A binder to this site on a DUF4440 domain-containing protein from Actinomycetes faces a mixed chemical surface. Aromatic and aliphatic side chains lie beside charged groups and exposed backbone, so covering the nonpolar parts risks stripping water from polar atoms that need partners. The binder examined here is a nanobody (VHH). All structures and changes in binding are computed, not measured.

The target sequence is: MDDPAEFLRRYERATNSHDIARLAPLIAADASYWFTDGSHHGRDDVLAAIARTFRTITDETYSLSEVAWLYRDADHVACRYRFRWSGTVDGRSASGAGRGTAVLIRSADGWQVQHEHLSH

The starting nanobody is: EVQLVESGGGLVQAGGSLRLSCAASGFTFSDSDFYWYRQAPGKQRVVVASITSGGSTNYSNSVKGRFTISRDNAKNTVYLQMNSLKPEDTAVYYCARGFRLGVYYGEHWGQGTQVTVSS

Folding the sequences together gives this model.
Amino acid sequence: MDDPAEFLRRYERATNSHDIARLAPLIAADASYWFTDGSHHGRDDVLAAIARTFRTITDETYSLSEVAWLYRDADHVACRYRFRWSGTVDGRSASGAGRGTAVLIRSADGWQVQHEHLSH
Amino acid sequence: EVQLVESGGGLVQAGGSLRLSCAASGFTFSDSDFYWYRQAPGKQRVVVASITSGGSTNYSNSVKGRFTISRDNAKNTVYLQMNSLKPEDTAVYYCARGFRLGVYYGEHWGQGTQVTVSS
């Protein structure tokens, strides 16, 4: 059975693939995400926001660390973490870091993100 | 092309002063926030001063009262006036510009300028 820690590793790897098709199954159909640019509702809107970021940052490297499990049972997880990224934006090296809070739900096919809130 | 070019570093005796400059181009300067970071040998890069587009400033406790960040929108330049320098201020100092980037908040950094404070 897929565990939430391994799911976060898969999410990190999917993010680093820069391929929204690999992220899509990891995001709940009715997910809500709060990004720096605003709020996004539904898997398609979330993936569109992520795809715009993939087009803007070339050679992106993304990592999660300092994961804390705020709540966890068989079907629901709330966690928080730090994230860091680096890459190229407008022809020049750029990077950033921030904090994330996520709610995960378990479906028949494994864990999915129900909600994520990122801040810096 | 975004550019941030630091200058003004060097070797100085403890108690002395230096003024760092950061010449910026390739973006709207007046709308940007700016940061001075430093990275001492073997340490993580940390912010020591910030200034918003509106002119509000913030300082880490280790430099508060000794360092002053300022900006000149007409010259597209950010400054760090460093007074009462201590050996623990020895580091590479980086100018950074902060910007919103869809999912993230991001920063561009300059190449850095070395500050060495001898005792």

Numbering runs sequentially along each chain and follows no antibody scheme. In the starting model, the binder's third complementarity-determining region (CDR3) makes most of the contacts, joined by framework residues V2 and W109. Every substitution lies in CDR3 and is made on the running best, initially the starting design.

The first variant is E107->H/H108->E. Binder E107 forms a backbone hydrogen bond with target S95, while H108 bonds to the backbone of target V89 and rests against R92 and A94. The swap is predicted to weaken binding. No reliable pose emerges, and the effects of the two substitutions cannot be separated.

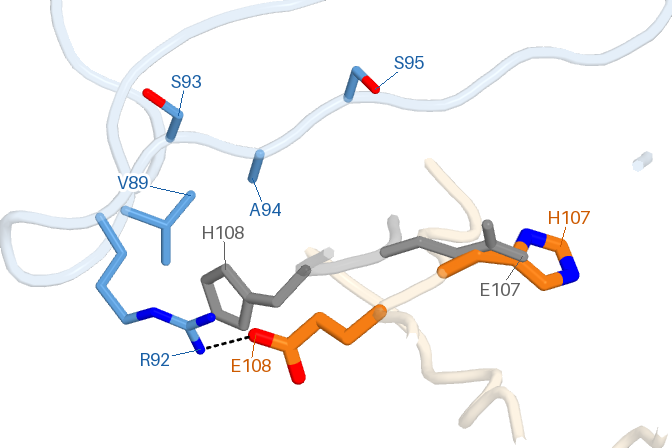
E107->H/H108->E near target V89, R92, A94 and S95, with old side chains gray, new ones orange and target residues blue. Here and below, any dashes link polar atoms that lie close in one sampled model; some don't hold up in repeat predictions, and the text doesn't count them.

Y105->Q replaces a tyrosine that lies against target H120 with a flexible amide. This variant scores below the running best. Its placement is uncertain, so the contacts offer no explanation.

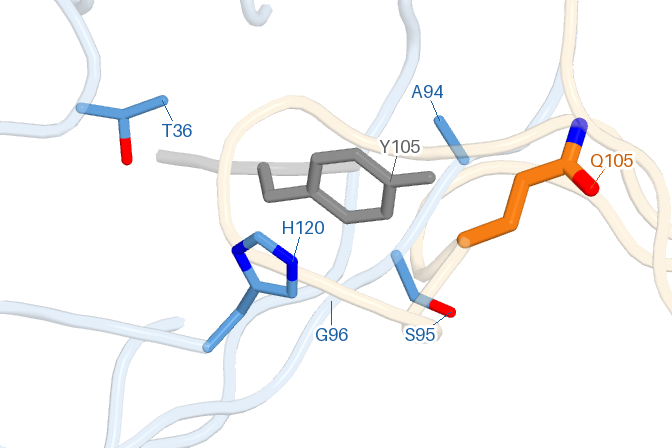
Y105->Q laid onto the earlier design's pose, near target T36, S95 and H120.

In G102->H, a ring is added where the binder's backbone hydrogen-bonds to that of target D37. The substitution is expected to hurt. There is no dependable pose, but such a close approach may leave little room for a side chain.

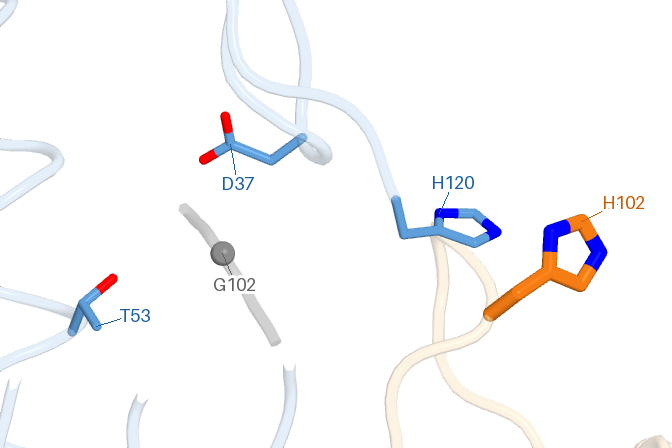
G102->H superimposed on the earlier pose, with target D37, T53 and H120.

H108->W enlarges the residue that bonds to the backbone of target V89 and touches R92 and A94. The variant is predicted to bind far more weakly and cannot be placed with confidence. Indole may be too bulky here, or unable to reproduce histidine's hydrogen bond.

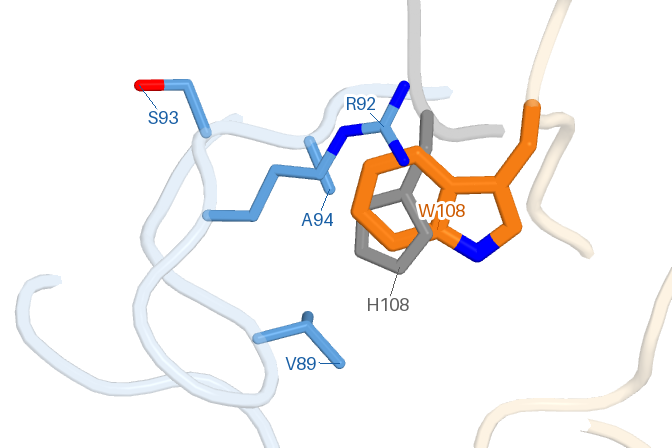
H108->W beside target V89, R92, S93 and A94.

Y105->S keeps a hydroxyl but removes the ring that meets target H120. The modelled interface deteriorates sharply. Lost surface contact is one possible cause, although no trustworthy pose is available to support it.

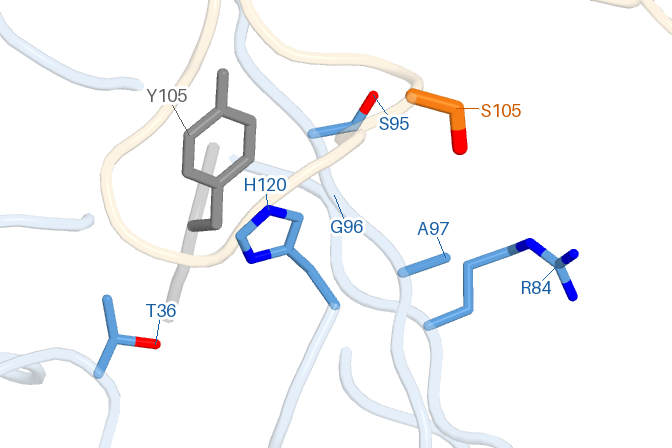
Y105->S overlaid on the earlier pose, near target T36, G96 and H120.

Binder V103 touches target F35, I50 and T53, and its backbone bonds to T36 and T53. V103->I, which adds a methylene group, scores about level with the running best and is not retained. Isoleucine preserves these contacts and also reaches target A49, suggesting spare room that brings little reward when filled.

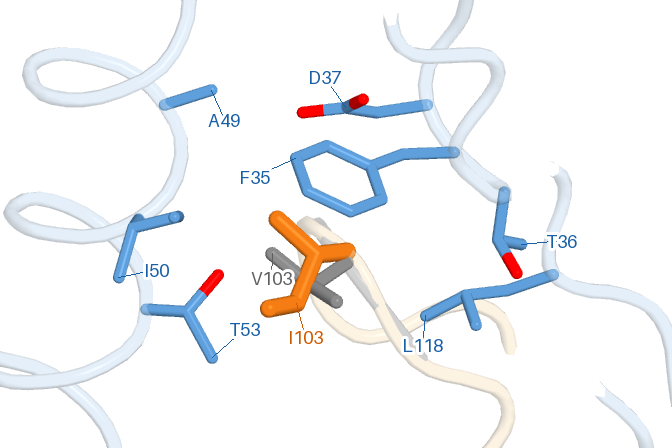
V103->I among target F35, T36, A49, I50 and T53.

Y105->R puts a long cation in place of the ring against target H120. It is predicted to weaken binding greatly, and the pose is unresolved. Positive charge may be unwelcome here, though shape changes along with charge.

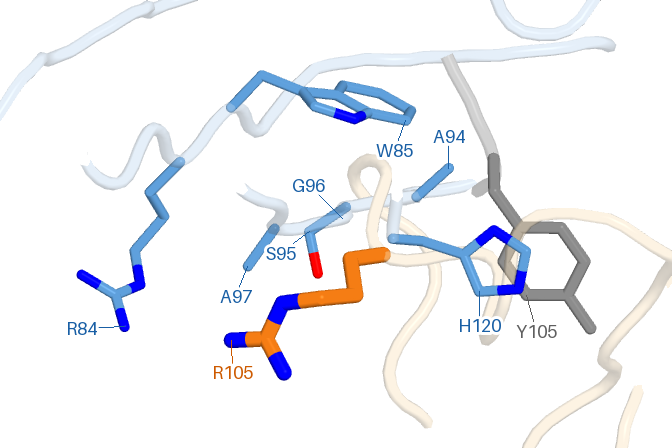
Y105->R laid onto the earlier pose, with target R84, W85 and H120.

L101->W alters a leucine nestled among target T56, I57, W85 and V89. The variant scores far below the running best, without a credible pose. Both side chains are hydrophobic, so the likelier difficulty is fitting a large, rigid ring into the space leucine occupies.

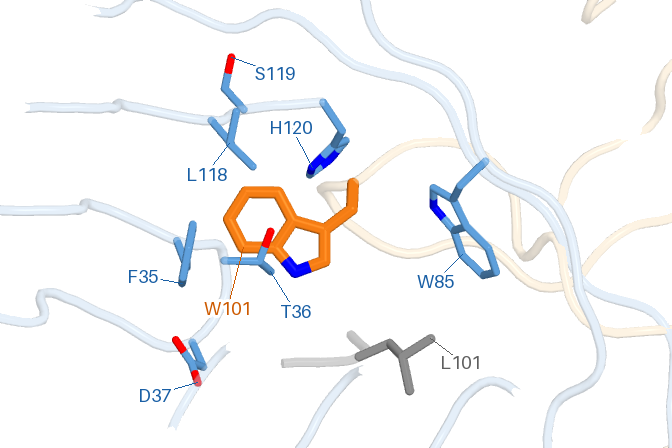
L101->W superimposed on the earlier pose, near target F35, W85 and L118.

Y105->E/G106->A replaces the tyrosine at target H120 with an acid and adds a methyl group to a glycine that grazes target W85 and S95. Together they are expected to hurt substantially. No convincing pose results, and the cost could come from the glutamate, from crowding or backbone strain at the alanine, or from both.

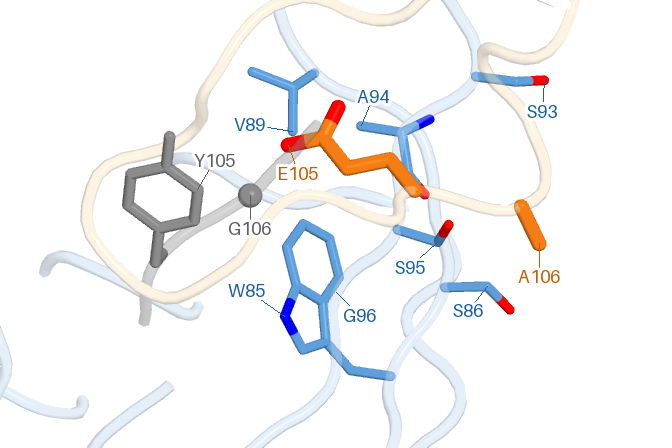
Y105->E/G106->A overlaid on the earlier pose, with target W85, A94, S95 and G96.

E107->L removes a charge from a residue that engages target S95 only through its backbone. This variant is predicted to bind more tightly and becomes the running best. The S95 bond persists while contacts shift elsewhere: binder E1 meets target G91, binder V2 gains a backbone bond with target D90, and binder F99 reaches target A94 as binder H108 leaves it. Hydrogen bonds from binder Y104 to target E60 and from binder W109 to target R92 disappear. Leucine adds no contact itself, so its benefit may be indirect, through loop positioning or a smaller desolvation cost.

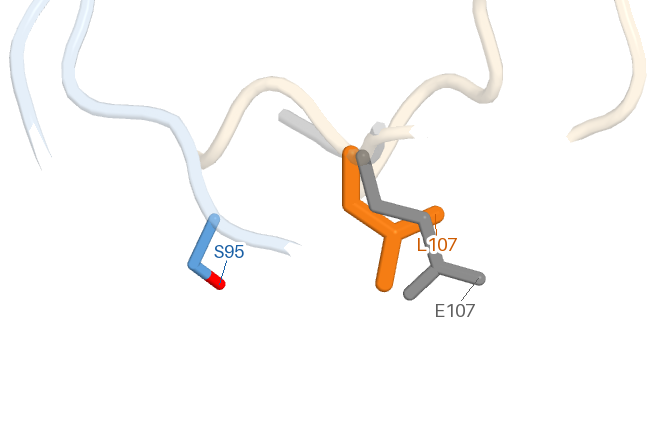
E107->L beside target S95.

V103->P introduces a cyclic residue where valine now touches target F35 and T53 and pairs its backbone with T36. The modelled interface improves, and proline is carried forward with L107. It keeps both side-chain contacts and a hydrogen bond to T36, although the backbone pairing is lost and binder L101 leaves target W85. Proline plausibly holds the loop near its bound shape, outweighing the loss of an amide hydrogen.

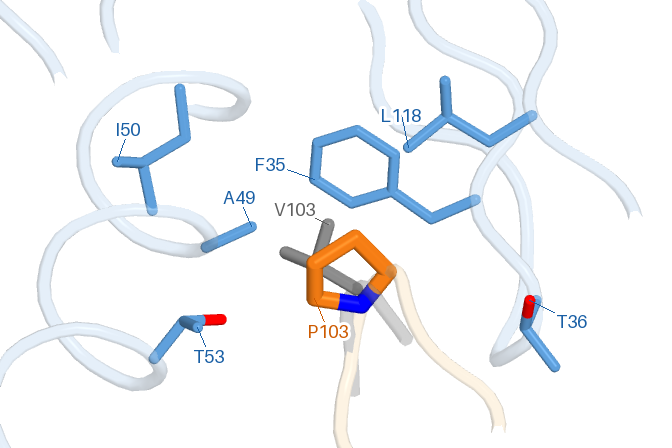
V103->P among target F35, T36, I50 and T53.

G102->N places a polar side chain on the glycine paired with the backbone of target D37. Binding is predicted to be much weaker, and the pose is indeterminate. Taken with the histidine result, this suggests that the position depends on glycine's small size or conformational freedom.

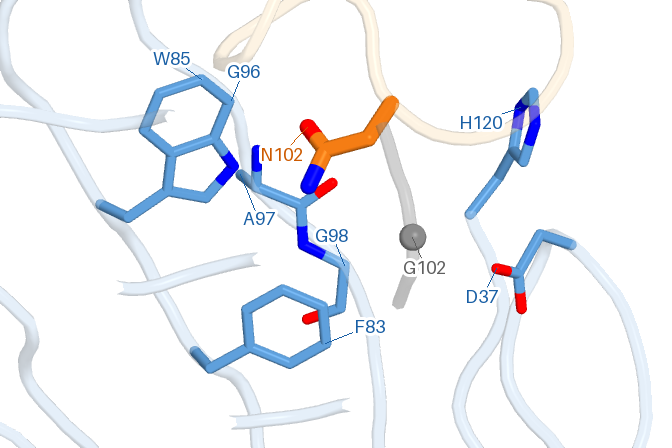
G102->N laid onto the earlier pose, near target D37, W85 and H120.

P103->E/Y104->V changes both the proline against target F35 and T53 and a tyrosine enclosed by target T53, I57, Y62, F83, W85 and L118. The pair scores far below the running best. Glutamate still touches F35 and T53, but valine retains only W85 from that pocket, along with a new backbone bond to target T36. An underfilled pocket is a likely cause, though replacing proline with a charged residue may also contribute.

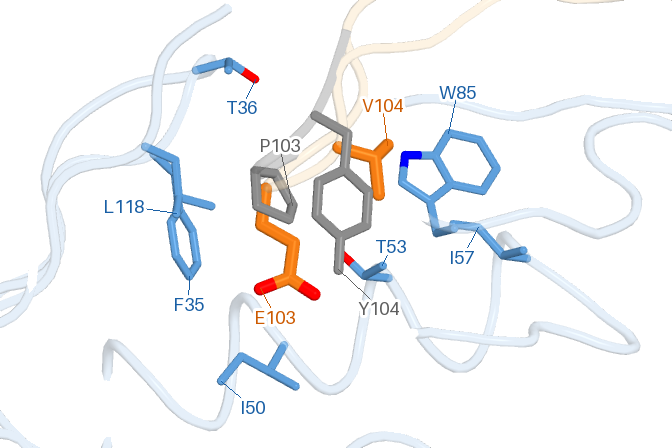
P103->E/Y104->V with target F35, T36, T53, I57 and W85.

F99->L/Y104->T exchanges the same tyrosine together with the phenylalanine resting on target V89 and A94. The modelled interface deteriorates severely. Leucine only brushes A94, while threonine touches target F83 and W85 and bonds through its backbone to T36, leaving the rest of the pocket untouched. Both smaller residues probably sacrifice nonpolar burial, in unknown proportions.

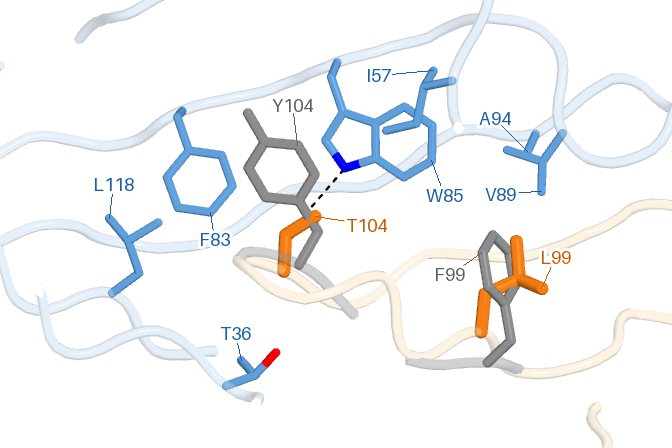
F99->L/Y104->T with target T36, F83, W85, V89 and A94.

L101->V shortens a side chain that now contacts target T53, T56, I57 and V89. Predicted binding is essentially unchanged, so the running best keeps leucine. Valine holds T56 and I57 and trades the others for target W85, while binder Y104 regains its bond to target E60 but leaves T53 and L118. These gains and losses appear to cancel.

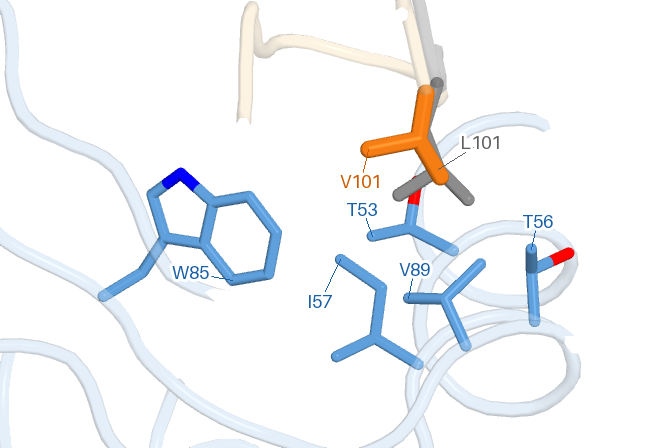
L101->V among target T53, T56, I57, W85 and V89.

F99->E sets a carboxylate where the phenyl ring covers target V89 and A94. It is predicted to weaken binding markedly. Glutamate forms a salt bridge with target R92, but the ring's contacts vanish, as do hydrogen bonds from binder V2 and Q3 to that arginine and from V2 to target D90. The ion pair apparently cannot repay the lost packing and framework contacts.

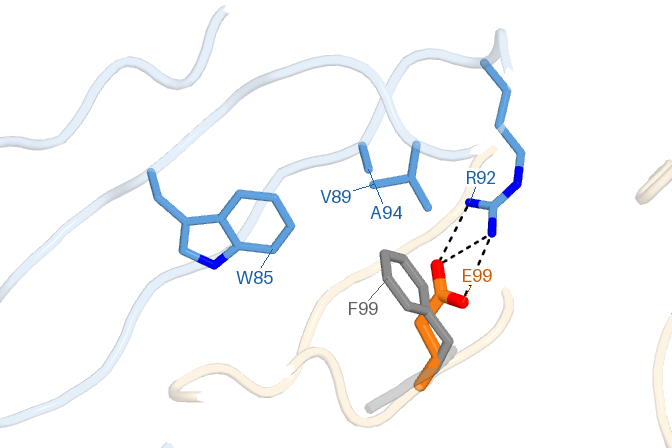
F99->E near target W85, V89, R92 and A94.

With P103->R, a flexible cation replaces the proline that meets target F35 and T53 and bonds to T36. The variant is predicted to bind more weakly. Arginine keeps only the F35 contact, and binder L101 and Y104 lose target V89 and L118 respectively. A compact nonpolar residue seems better able to seat this stretch of the loop.

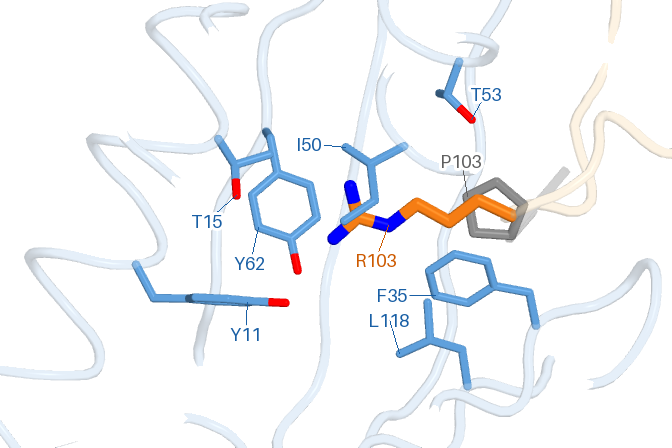
P103->R among target F35, I50, T53, Y62 and L118.

L101->V/Y105->E changes the leucine against target T53, T56, I57 and V89 and the tyrosine against target H120. The combination scores above the running best and replaces it. Valine again touches target T56, I57 and W85, binder Y104 bonds to target E60, and glutamate merely skims target T36, W85, G96, A97 and H120. Because L101->V alone is neutral, the gain appears to require the glutamate, although its light contacts do not explain why. The earlier result for Y105->E/G106->A may therefore reflect the alanine or the different surrounding sequence.

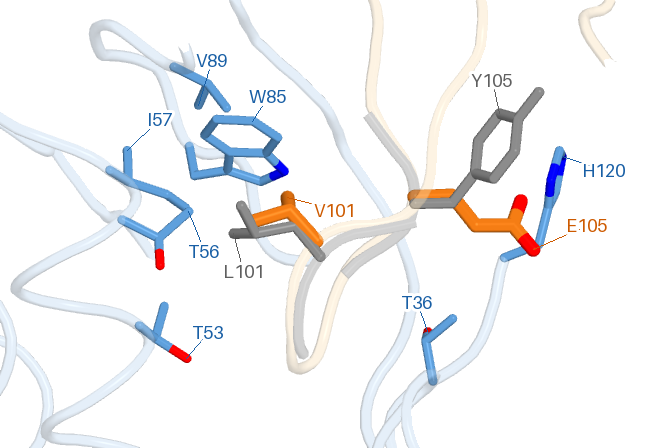
L101->V/Y105->E with target T36, T56, I57, W85 and H120.

The best design overall carries L101->V/V103->P/Y105->E/E107->L. It is predicted to bind far more tightly than the starting nanobody, and its interface is modelled with confidence.

Its sequence is: EVQLVESGGGLVQAGGSLRLSCAASGFTFSDSDFYWYRQAPGKQRVVVASITSGGSTNYSNSVKGRFTISRDNAKNTVYLQMNSLKPEDTAVYYCARGFRVGPYEGLHWGQGTQVTVSS

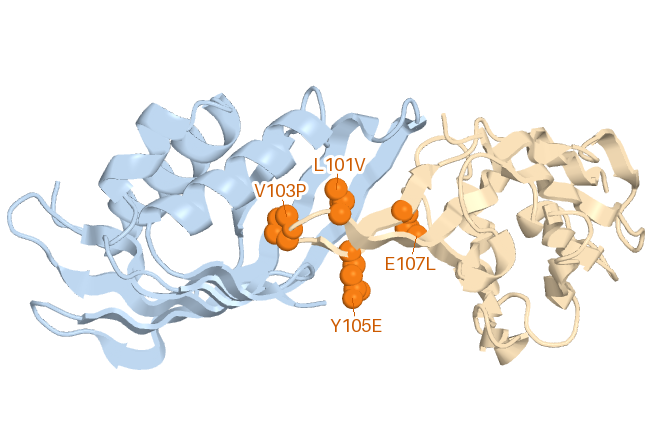
The whole final complex, with the target pale blue, the binder pale orange and side chains that differ from the start as orange spheres.

For this target, the predictions favor a CDR3 that combines nonpolar packing with backbone hydrogen bonds. Binder F99 covers target V89 and A94, and binder Y104 fills the pocket of target I57, Y62, F83, W85 and L118 while bonding to E60, although the tyrosine is only ever replaced alongside another residue. Between these rings, the models prefer leucine or valine at binder position 101, glycine at 102 against target D37, and a compact nonpolar residue at 103, best of all proline, against target F35 and T53. Further along, they favor leucine over glutamate at 107, where the backbone pairs with target S95, and histidine at 108, with framework V2 and W109 supporting the same side of the interface.

The predictions disfavor tryptophan at binder positions 101 and 108, histidine or asparagine at 102, arginine at 103, and an acid at 99, even one that forms a salt bridge. At 105 the preference depends on context: tyrosine scores above glutamine, serine and arginine in the starting loop, whereas glutamate is favored in the company of V101, P103, G106 and L107.